Q: The target is the FlgD Ig-like domain-containing protein from unclassified Elusimicrobiota. Every structure and binding result discussed here is computed; none has been measured.
Target sequence: MNYIASTLALSALLAAPASAAFKLTEVSPRVFSPREGNTAISRAWFRFSNPEGAEVTIRIFDINGRLVRRNLEYSGADMFWNGRDQGGALVKGGVYIYQIESGDKVLTGTVVVAI
Starting binder, the first template: EELEFEFEDDFLDTDVELLNKLSLEELEDILDQEEKFHKRFDLKESKNMIKFLKKYIKRKKEEQ

This is the structural model for those sequences.
């Protein structure tokens, strides 16, 4: 499912090495509370290295795999999820699955919404 | 193997503060959900979250 570094190193023979490719560097906080006023804890932040500016799409699913949010928004160079579904409603507290796509790379993991 | 403690560093004091607001029932439900995800995807990140949650829940029960 997620795979990054080894494939990129193989590609480096003809192009810039791993620095030319998307790499997820941090997802924090792992537990966030959407009702807090401080966006550092009211959002899940996705930080990545993206020197070539490749398109990045992050989707959110509930634990059963149902789509909750189709596209996360940028804030500067980072992306975030504020705990709201596609219609803007706060989700239930619990575990949510993120899926990050960029080129042929797909990364997945979890974040926890604390209501 | 050496990357394991990087994942433990992903759990900040703010993560703990927010977890403190949750009941044991909510925490155990979250743990169950993480274990469900882990069975399907077997990712290092979900394993570290499960490990952290188990330790946290154990400590909270001992405080009762």
The first variant combines D10L, T14S and L22M. In the binder, D10 sits in a loop and grazes the target's R30, T14 on helix 1 packs against the target's I41, and L22 in the next loop packs against the target's A114. Any predicted binding penalty from these swaps?

A: None; the prediction is a bonus, and all three swaps carry forward into the template. L10 makes no steady contact, S14 only grazes the target's P29 and I41, and M22 stays on A114. The binder shifts in the model: D15 gains packing on P29 and I30 on G94, while K21 loses a salt bridge to the target's E36 and M49 leaves R30. This mixed exchange doesn't explain the gain, and nothing isolates one swap as its source.

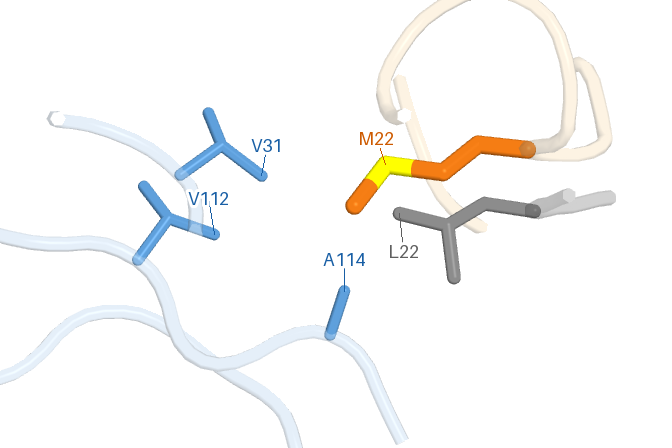
Close-up of L22M, with the old side chain in gray, the new one in orange and the target's V31, V112 and A114 in blue. In every panel, a dashed line is a polar contact in that particular model; only those that persist from model to model count as bonds in the text.

Q: Next, F7L, L18Q and M22L. The binder's F7 brushes the target's R30 from a loop, L18 on helix 1 packs on the target's V31, F32 and S33, and M22 rests on A114. How is this variant predicted to bind compared with the template?

A: About as well as the template, which stays as it was. L7 loses the light touch on R30, and L22 still packs on A114. Q18 keeps V31, gives up packing on F32, and hydrogen-bonds with S33. That new polar contact may offset the lost greasy one. Elsewhere, K21 regains its salt bridge to the target's E36 and M49 its packing on R30, while I30 leaves G94.

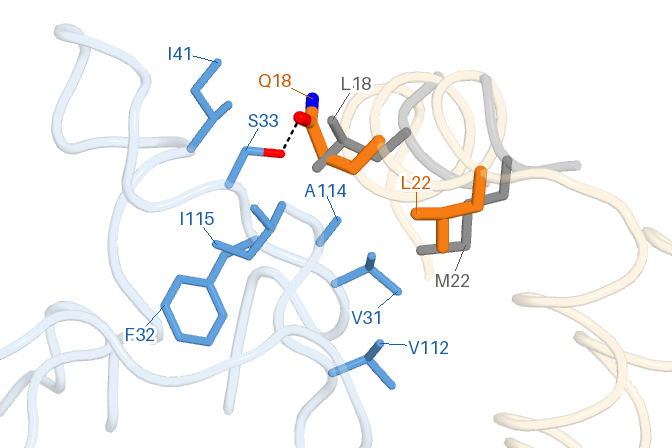
Close-up of L18Q and M22L, with the target's V31, F32, S33, I41, V112, A114 and I115.

Q: Now E6Q, E34A and E45R together. The binder's E6, in a loop, lightly touches the target's L24 and T25. E34 on helix 2 packs on V95 and T110 and hydrogen-bonds with T110. E45 on helix 3 forms a salt bridge with R30. True or false: relative to the template, these swaps would favor binding?

A: False; the variant is predicted to bind far more weakly, so the template is unchanged. The model gives no trustworthy placement for it, so the new contacts can't be read. One likely contributor is charge, since R45 would put a positive side chain where an acid had paired with the target's positive R30. The three swaps can't be separated, though.

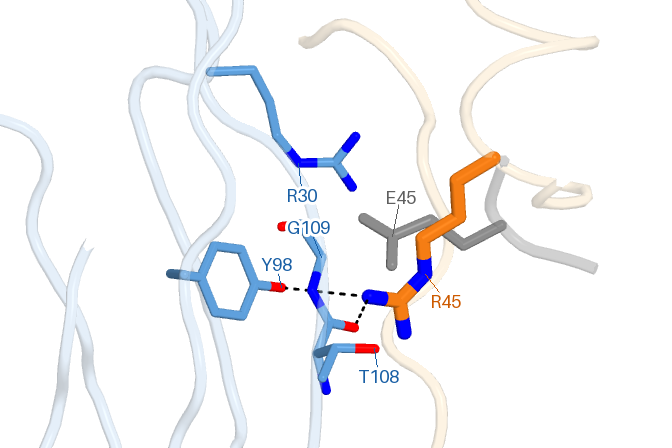
Close-up of E45R, with the target's R30, Y98, T108 and G109.

Q: The following variant has E8K, K36R and L43T. The binder's E8, in a loop, has no steady contact. K36 on helix 2 packs on the target's I63 and hydrogen-bonds with N64, and L43, in the loop after that helix, packs on T108. Is binding predicted to be lost?

A: No, it's predicted to be gained, and the template takes up all three swaps. R36 keeps both of the contacts K36 made, as might be expected when one long, positive side chain replaces another. K8 grazes T25, and T43 touches T108 only lightly. F11 now packs on R30, L12 on P29 and D15 on V31, while E34 leaves V95. The credit belongs to the group, not to any one swap.

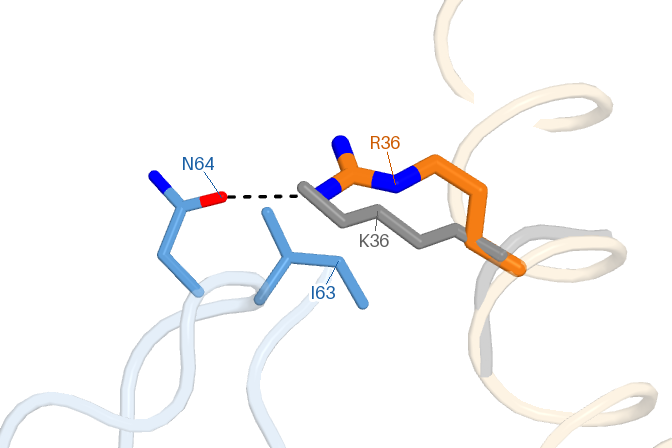
Close-up of K36R, with the target's I63 and N64.

Q: I'm tempted to drop the F7L, S14F and D15Y variant. The binder's F7 now packs on the target's L24, E26 and V27, and S14 grazes P29 and I41. D15, on helix 1, packs on V31, and its side chain hydrogen-bonds to the backbone of R30 and V31. Would dropping it mean missing a better predicted binder?

A: No, drop it; predicted binding falls sharply, and the template stands. L7 has no steady contact. F14 packs on the target's I41 and E36, and Y15 packs on R30 and V31 but without D15's hydrogen bonds. The binder shifts, and F11 and L12 lose their places on R30 and P29. Losing the small, negatively charged D15 probably hurts, though three swaps share the blame.

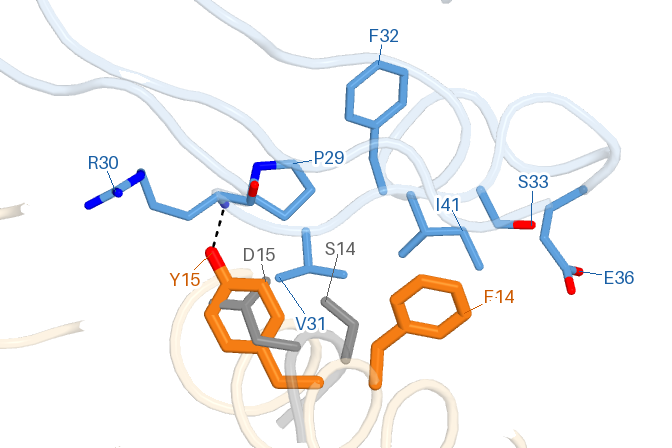
Close-up of D15Y and S14F, with the target's P29, R30, V31, F32, S33, E36 and I41.

Q: Here is a single swap, E45D, at the helix 3 position where the binder's E45 now only brushes the target's R30. Could you check whether it is predicted to give the target a stronger partner than the template?

A: Yes, a stronger partner by prediction, and D45 joins the template. With only one swap, the gain is its own. D45 forms a salt bridge with R30, while E34 gives up its own salt bridge to R30 and packs on V95. The shorter acid keeps the negative charge and seems to suit this spot better.

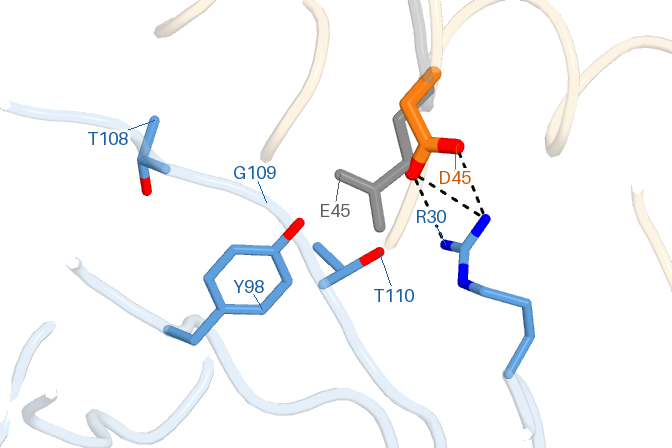
Close-up of E45D, with the target's R30, Y98, T108, G109 and T110.

Q: Then D15E, E34W and D45E. The binder's D15 packs on the target's R30 and V31 and hydrogen-bonds to their backbone. E34 packs on V95 and T110 and hydrogen-bonds with T110, and D45 holds its salt bridge to R30. Any predicted binding penalty?

A: Yes, a plain one, so the template keeps D15, E34 and D45. Yet the new side chains hold on to much. E15 keeps the backbone hydrogen bonds and packs on P29 and V31, W34 adds V112 to E34's contacts, and E45 keeps the salt bridge. What disappears is F11's packing on R30 and L19's on V31. Those losses fit the weaker prediction but don't show which swap caused it.

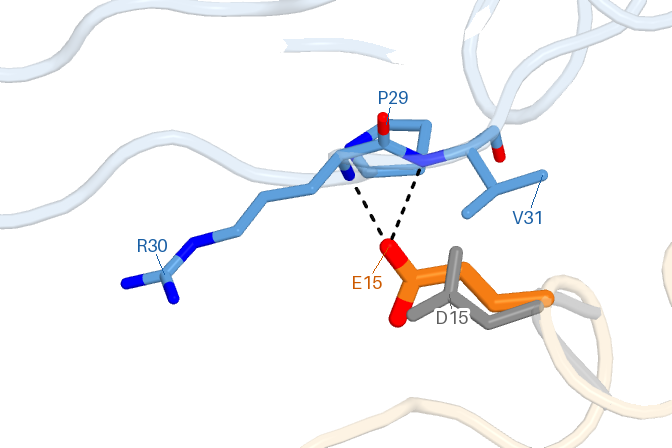
Close-up of D15E, with the target's P29, R30 and V31.

Q: Next come D15N, Q33L and R36L. The binder's D15 is placed as before. Q33 on helix 2 packs on the target's I63 and V95, with its side chain hydrogen-bonded to the backbone of V95, and R36 packs on I63 and hydrogen-bonds with N64. How is this variant predicted to bind compared with the template?

A: Far more weakly, so none of it is kept. N15 merely grazes P29, R30 and V31. L33 still packs on I63 and V95 but loses the hydrogen bond, and L36 has no steady contact. The binder shifts: F11, L12 and E34 lose packing on R30, P29 and V95, while F5 picks up T25 and E26, and K21 pairs with the target's E36. The likeliest reason is that three polar anchors lose their hydrogen bonds at once.

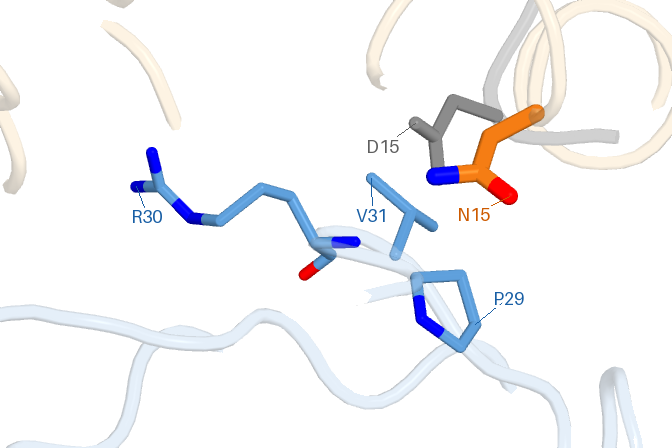
Close-up of D15N, with the target's P29, R30 and V31.

Q: Now L18I, L19Y and F37L. On helix 1, the binder's L18 packs on the target's V31, F32, S33 and A114, and L19 on V31. On helix 2, F37 packs on I97, T108, G109 and T110. True or false: these swaps would favor binding relative to the template?

A: False; they are predicted to disfavor it strongly, and the template is unchanged. I18 keeps only V31 and F32, and Y19 keeps V31. L37 turns to I63, V95 and I97, giving up T108, G109 and T110. The smaller, non-aromatic L37 probably covers this patch less well. D45 gains packing on G109 and a side-chain hydrogen bond to the backbone of T110, and I30 gains G94, but F11 and D15 leave R30 and R36 leaves I63.

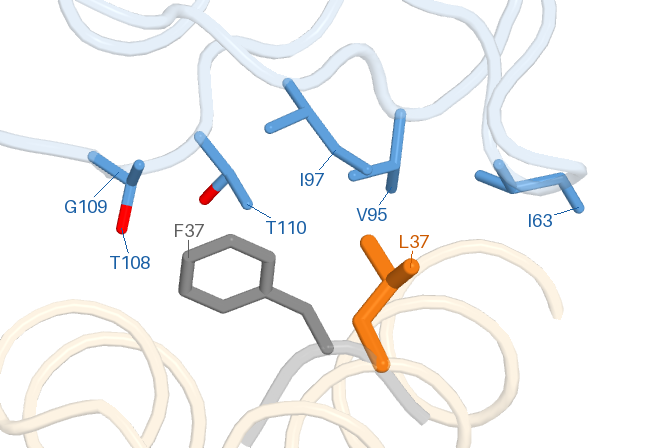
Close-up of F37L, with the target's I63, V95, I97, T108, G109 and T110.

Q: Another single swap: N20A, on helix 1, where the binder's N20 has no steady contact with the target. Is binding predicted to be lost?

A: No, it's predicted to be gained, and A20 enters the template. A20 doesn't touch the target either, so direct contacts can't explain the improvement. Alanine generally favors helices more than asparagine does, so a steadier helix 1 is a reasonable guess, but only a guess.

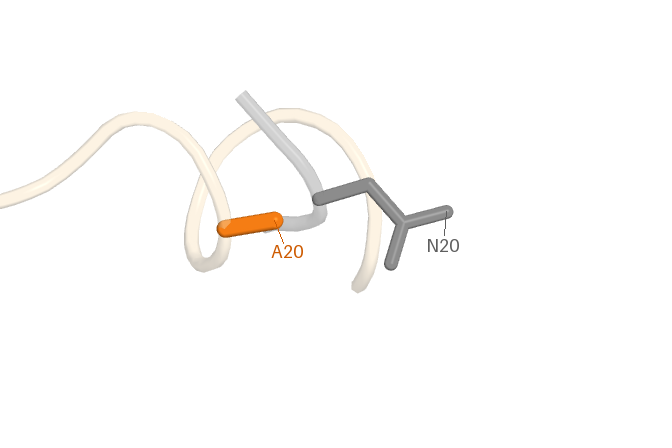
Close-up of N20A, where no target residue is close enough to be drawn.

Q: I'm tempted to drop F11M, R36K and D45E. The binder's F11, in a loop, packs on the target's R30, R36 packs on I63 and hydrogen-bonds with N64, and D45 now only grazes R30. Would that mean missing a better predicted binder?

A: No, it is predicted to bind about the same, and the template stays put. M11 loses steady contact, but K36 reproduces both of R36's contacts and E45 grazes R30 just as D45 did. Keeping the charge at positions 36 and 45 may be why so little changes.

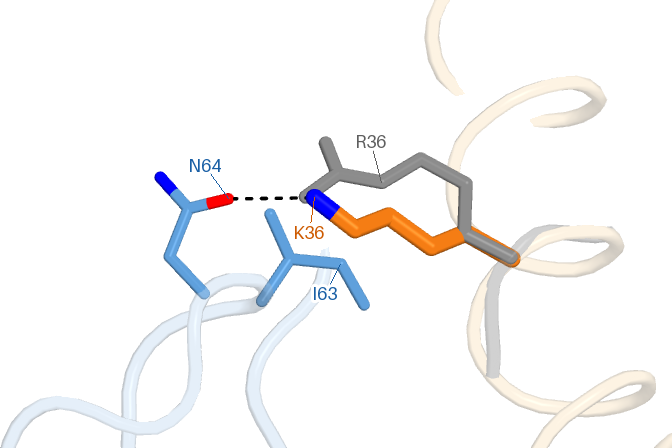
Close-up of R36K, with the target's I63 and N64.

Q: What about S14N, E34T and F41Y? The binder's S14 grazes the target's P29 and I41. E34 has a salt bridge with R30, packing on V95 and T110, and a hydrogen bond with T110. F41, near the end of helix 2, packs on T108. Could you check whether this is predicted to be a stronger partner than the template?

A: No, a far weaker one, so the template keeps all three residues. N14 packs on I41 and Y41 stays on T108, but T34 just grazes V95. Threonine is short and uncharged, so it can't replace E34's salt bridge, a probable part of the loss. D15 gains P29 and D45 a salt bridge to R30, while L12 leaves P29 and L18 leaves A114.

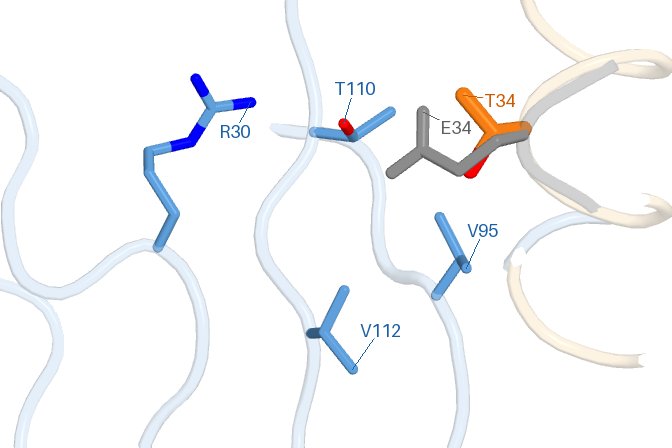
Close-up of E34T, with the target's R30, V95, T110 and V112.

Q: D42G comes alone, in the loop after helix 2. The binder's D42 has no steady contact with the target. Any predicted binding penalty?

A: None, and no bonus either; the template keeps D42. G42 makes no steady contact, which fits a position that matters little to the modelled interface.

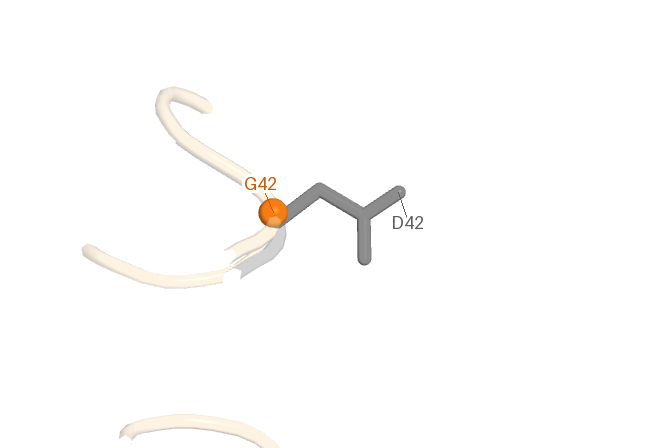
Close-up of D42G, where no target residue is close enough to be drawn.

Q: Next, L10F, D15N and F41W. The binder's L10 has no steady contact. D15 packs on the target's R30 and hydrogen-bonds to the backbone of R30 and V31, and F41 packs on T108. How is this variant predicted to bind compared with the template?

A: More weakly, so the template is unchanged. F10 grazes R30 and W41 stays on T108, but N15 only grazes V31. Asparagine lacks aspartate's negative charge, and the hydrogen bonds are gone, which probably contributes. D45 gains a salt bridge to R30, while L18 leaves A114 and E34 leaves V95.

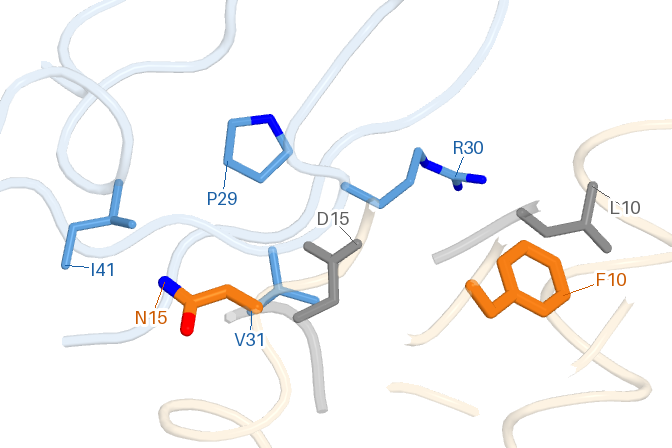
Close-up of D15N and L10F, with the target's P29, R30, V31 and I41.

Q: Then S14A, F37M and R40S. The binder's S14 grazes the target's P29 and I41, F37 packs on I97, T108, G109 and T110, and R40, also on helix 2, has no steady contact. True or false: these swaps would favor binding relative to the template?

A: False; predicted binding drops a long way, and nothing is carried forward. The model can't place this variant reliably, so its contacts are unknown. Trading aromatic F37 for flexible methionine is a plausible weak point, but the other two swaps can't be ruled out.

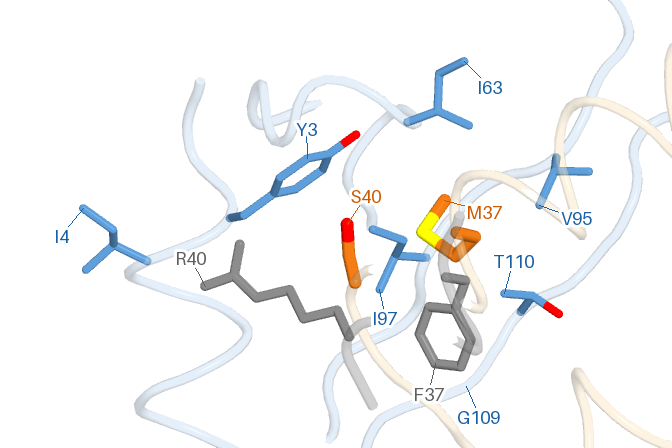
Close-up of F37M and R40S, with the target's Y3, I4, I63, V95, I97, G109 and T110.

Q: Now I30T, F52L and E62R. The binder's I30, on helix 2, packs on the target's G94, V95 and V112. F52 and E62, both on helix 3, have no steady contact. Is binding predicted to be lost?

A: No, it's predicted to be gained, and the template adopts all three swaps. T30 keeps only V112, and L52 and R62 remain without steady contact. L18 and M22 also leave A114, and E34 leaves V95. Contacts shrink while the prediction improves, so they don't explain the result, and the swaps can't be credited separately.

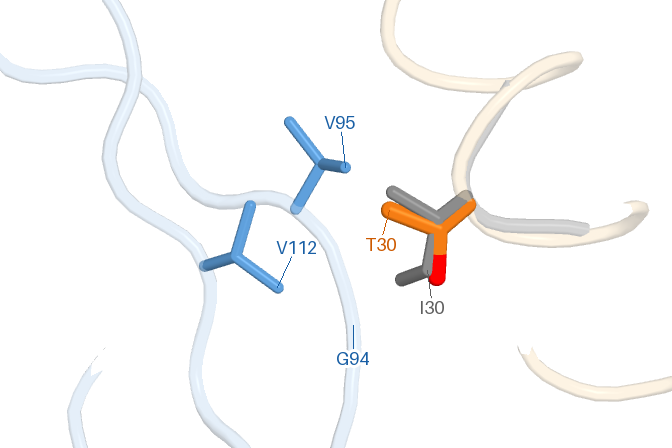
Close-up of I30T, with the target's G94, V95 and V112.

Q: I'm tempted to drop F11N, F37W and M49F. The binder's F11 packs on the target's R30, F37 holds I97, T108, G109 and T110, and M49 on helix 3 packs on R30. Would that mean missing a better predicted binder?

A: No, drop it; predicted binding is far weaker, and the template stands. N11 has no steady contact. W37 keeps all four of F37's contacts, and F49 reaches R30, V31 and V112. Even so, the binder shifts: L12 leaves P29, E34 stops packing on T110 and F41 leaves T108, while D45 gains a salt bridge to R30. The bulkier side chains may not fit without moving their neighbors.

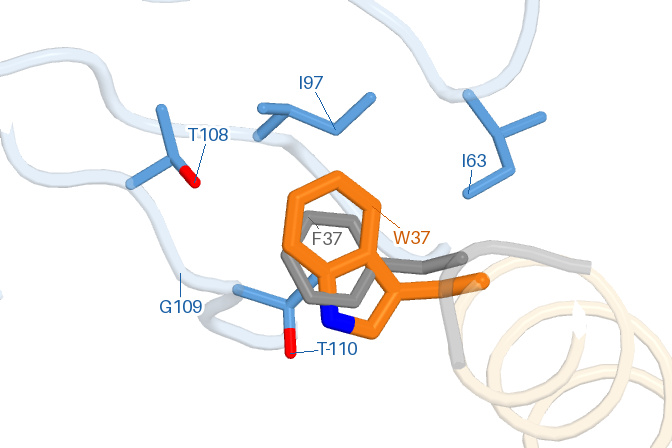
Close-up of F37W, with the target's I63, I97, T108, G109 and T110.

Q: Which design is the overall best, then?

A: The template with I30T, F52L and E62R added. It is predicted to bind far better than the starting binder, and it also carries E8K, D10L, T14S, N20A, L22M, K36R, L43T and E45D.
Best predicted design: EELEFEFKDLFLDSDVELLAKMSLEELEDTLDQEERFHKRFDTKDSKNMIKLLKKYIKRKKREQ

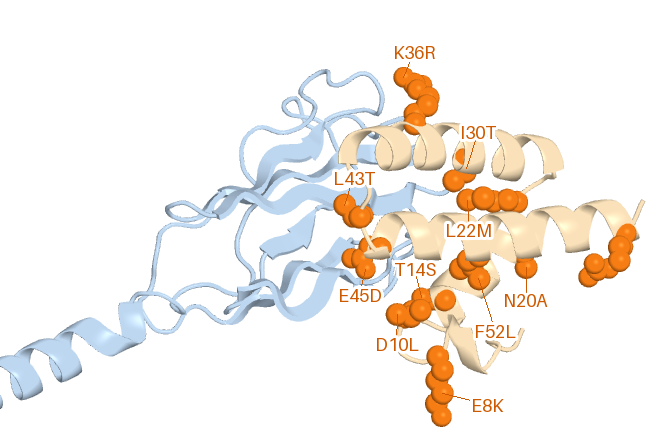
The whole final complex, with the target in pale blue, the binder in pale orange and the side chains that differ from the start as orange spheres.

Q: What does this target want from a binder?

A: The predictions favor a negative side chain near the target's R30 and an aromatic one over its I97, T108, G109 and T110. On the binder, D15 should stay aspartate: variants with E, N or Y there all weaken, though always alongside other swaps. E34 is similar, with A, T and W all appearing in weaker variants. At position 45 an acid fits. Aspartate beats glutamate when tested alone, although a later return to glutamate within a group costs nothing, and arginine appears only in a far weaker variant.

F37 looks best left as phenylalanine, since L, M and W each come with a large predicted loss, again in groups. Position 36 favors a long, positive side chain that reaches I63 and N64. Lysine and arginine both serve, while leucine loses contact. Q33 offers packing plus a hydrogen bond to the backbone of V95, and its one replacement, leucine, falls in a far weaker group.

L18 and L19 supply greasy contact around V31, though glutamine at 18 is tolerated in one group. Away from the interface, N20A helps by itself and D42G is neutral, so a position without contacts can still matter. The things to avoid are a positive charge facing R30, the loss of polar anchors at 15, 33 and 34, and a resized side chain at 37. More contacts alone are no guide, because the I30T group improves while losing some.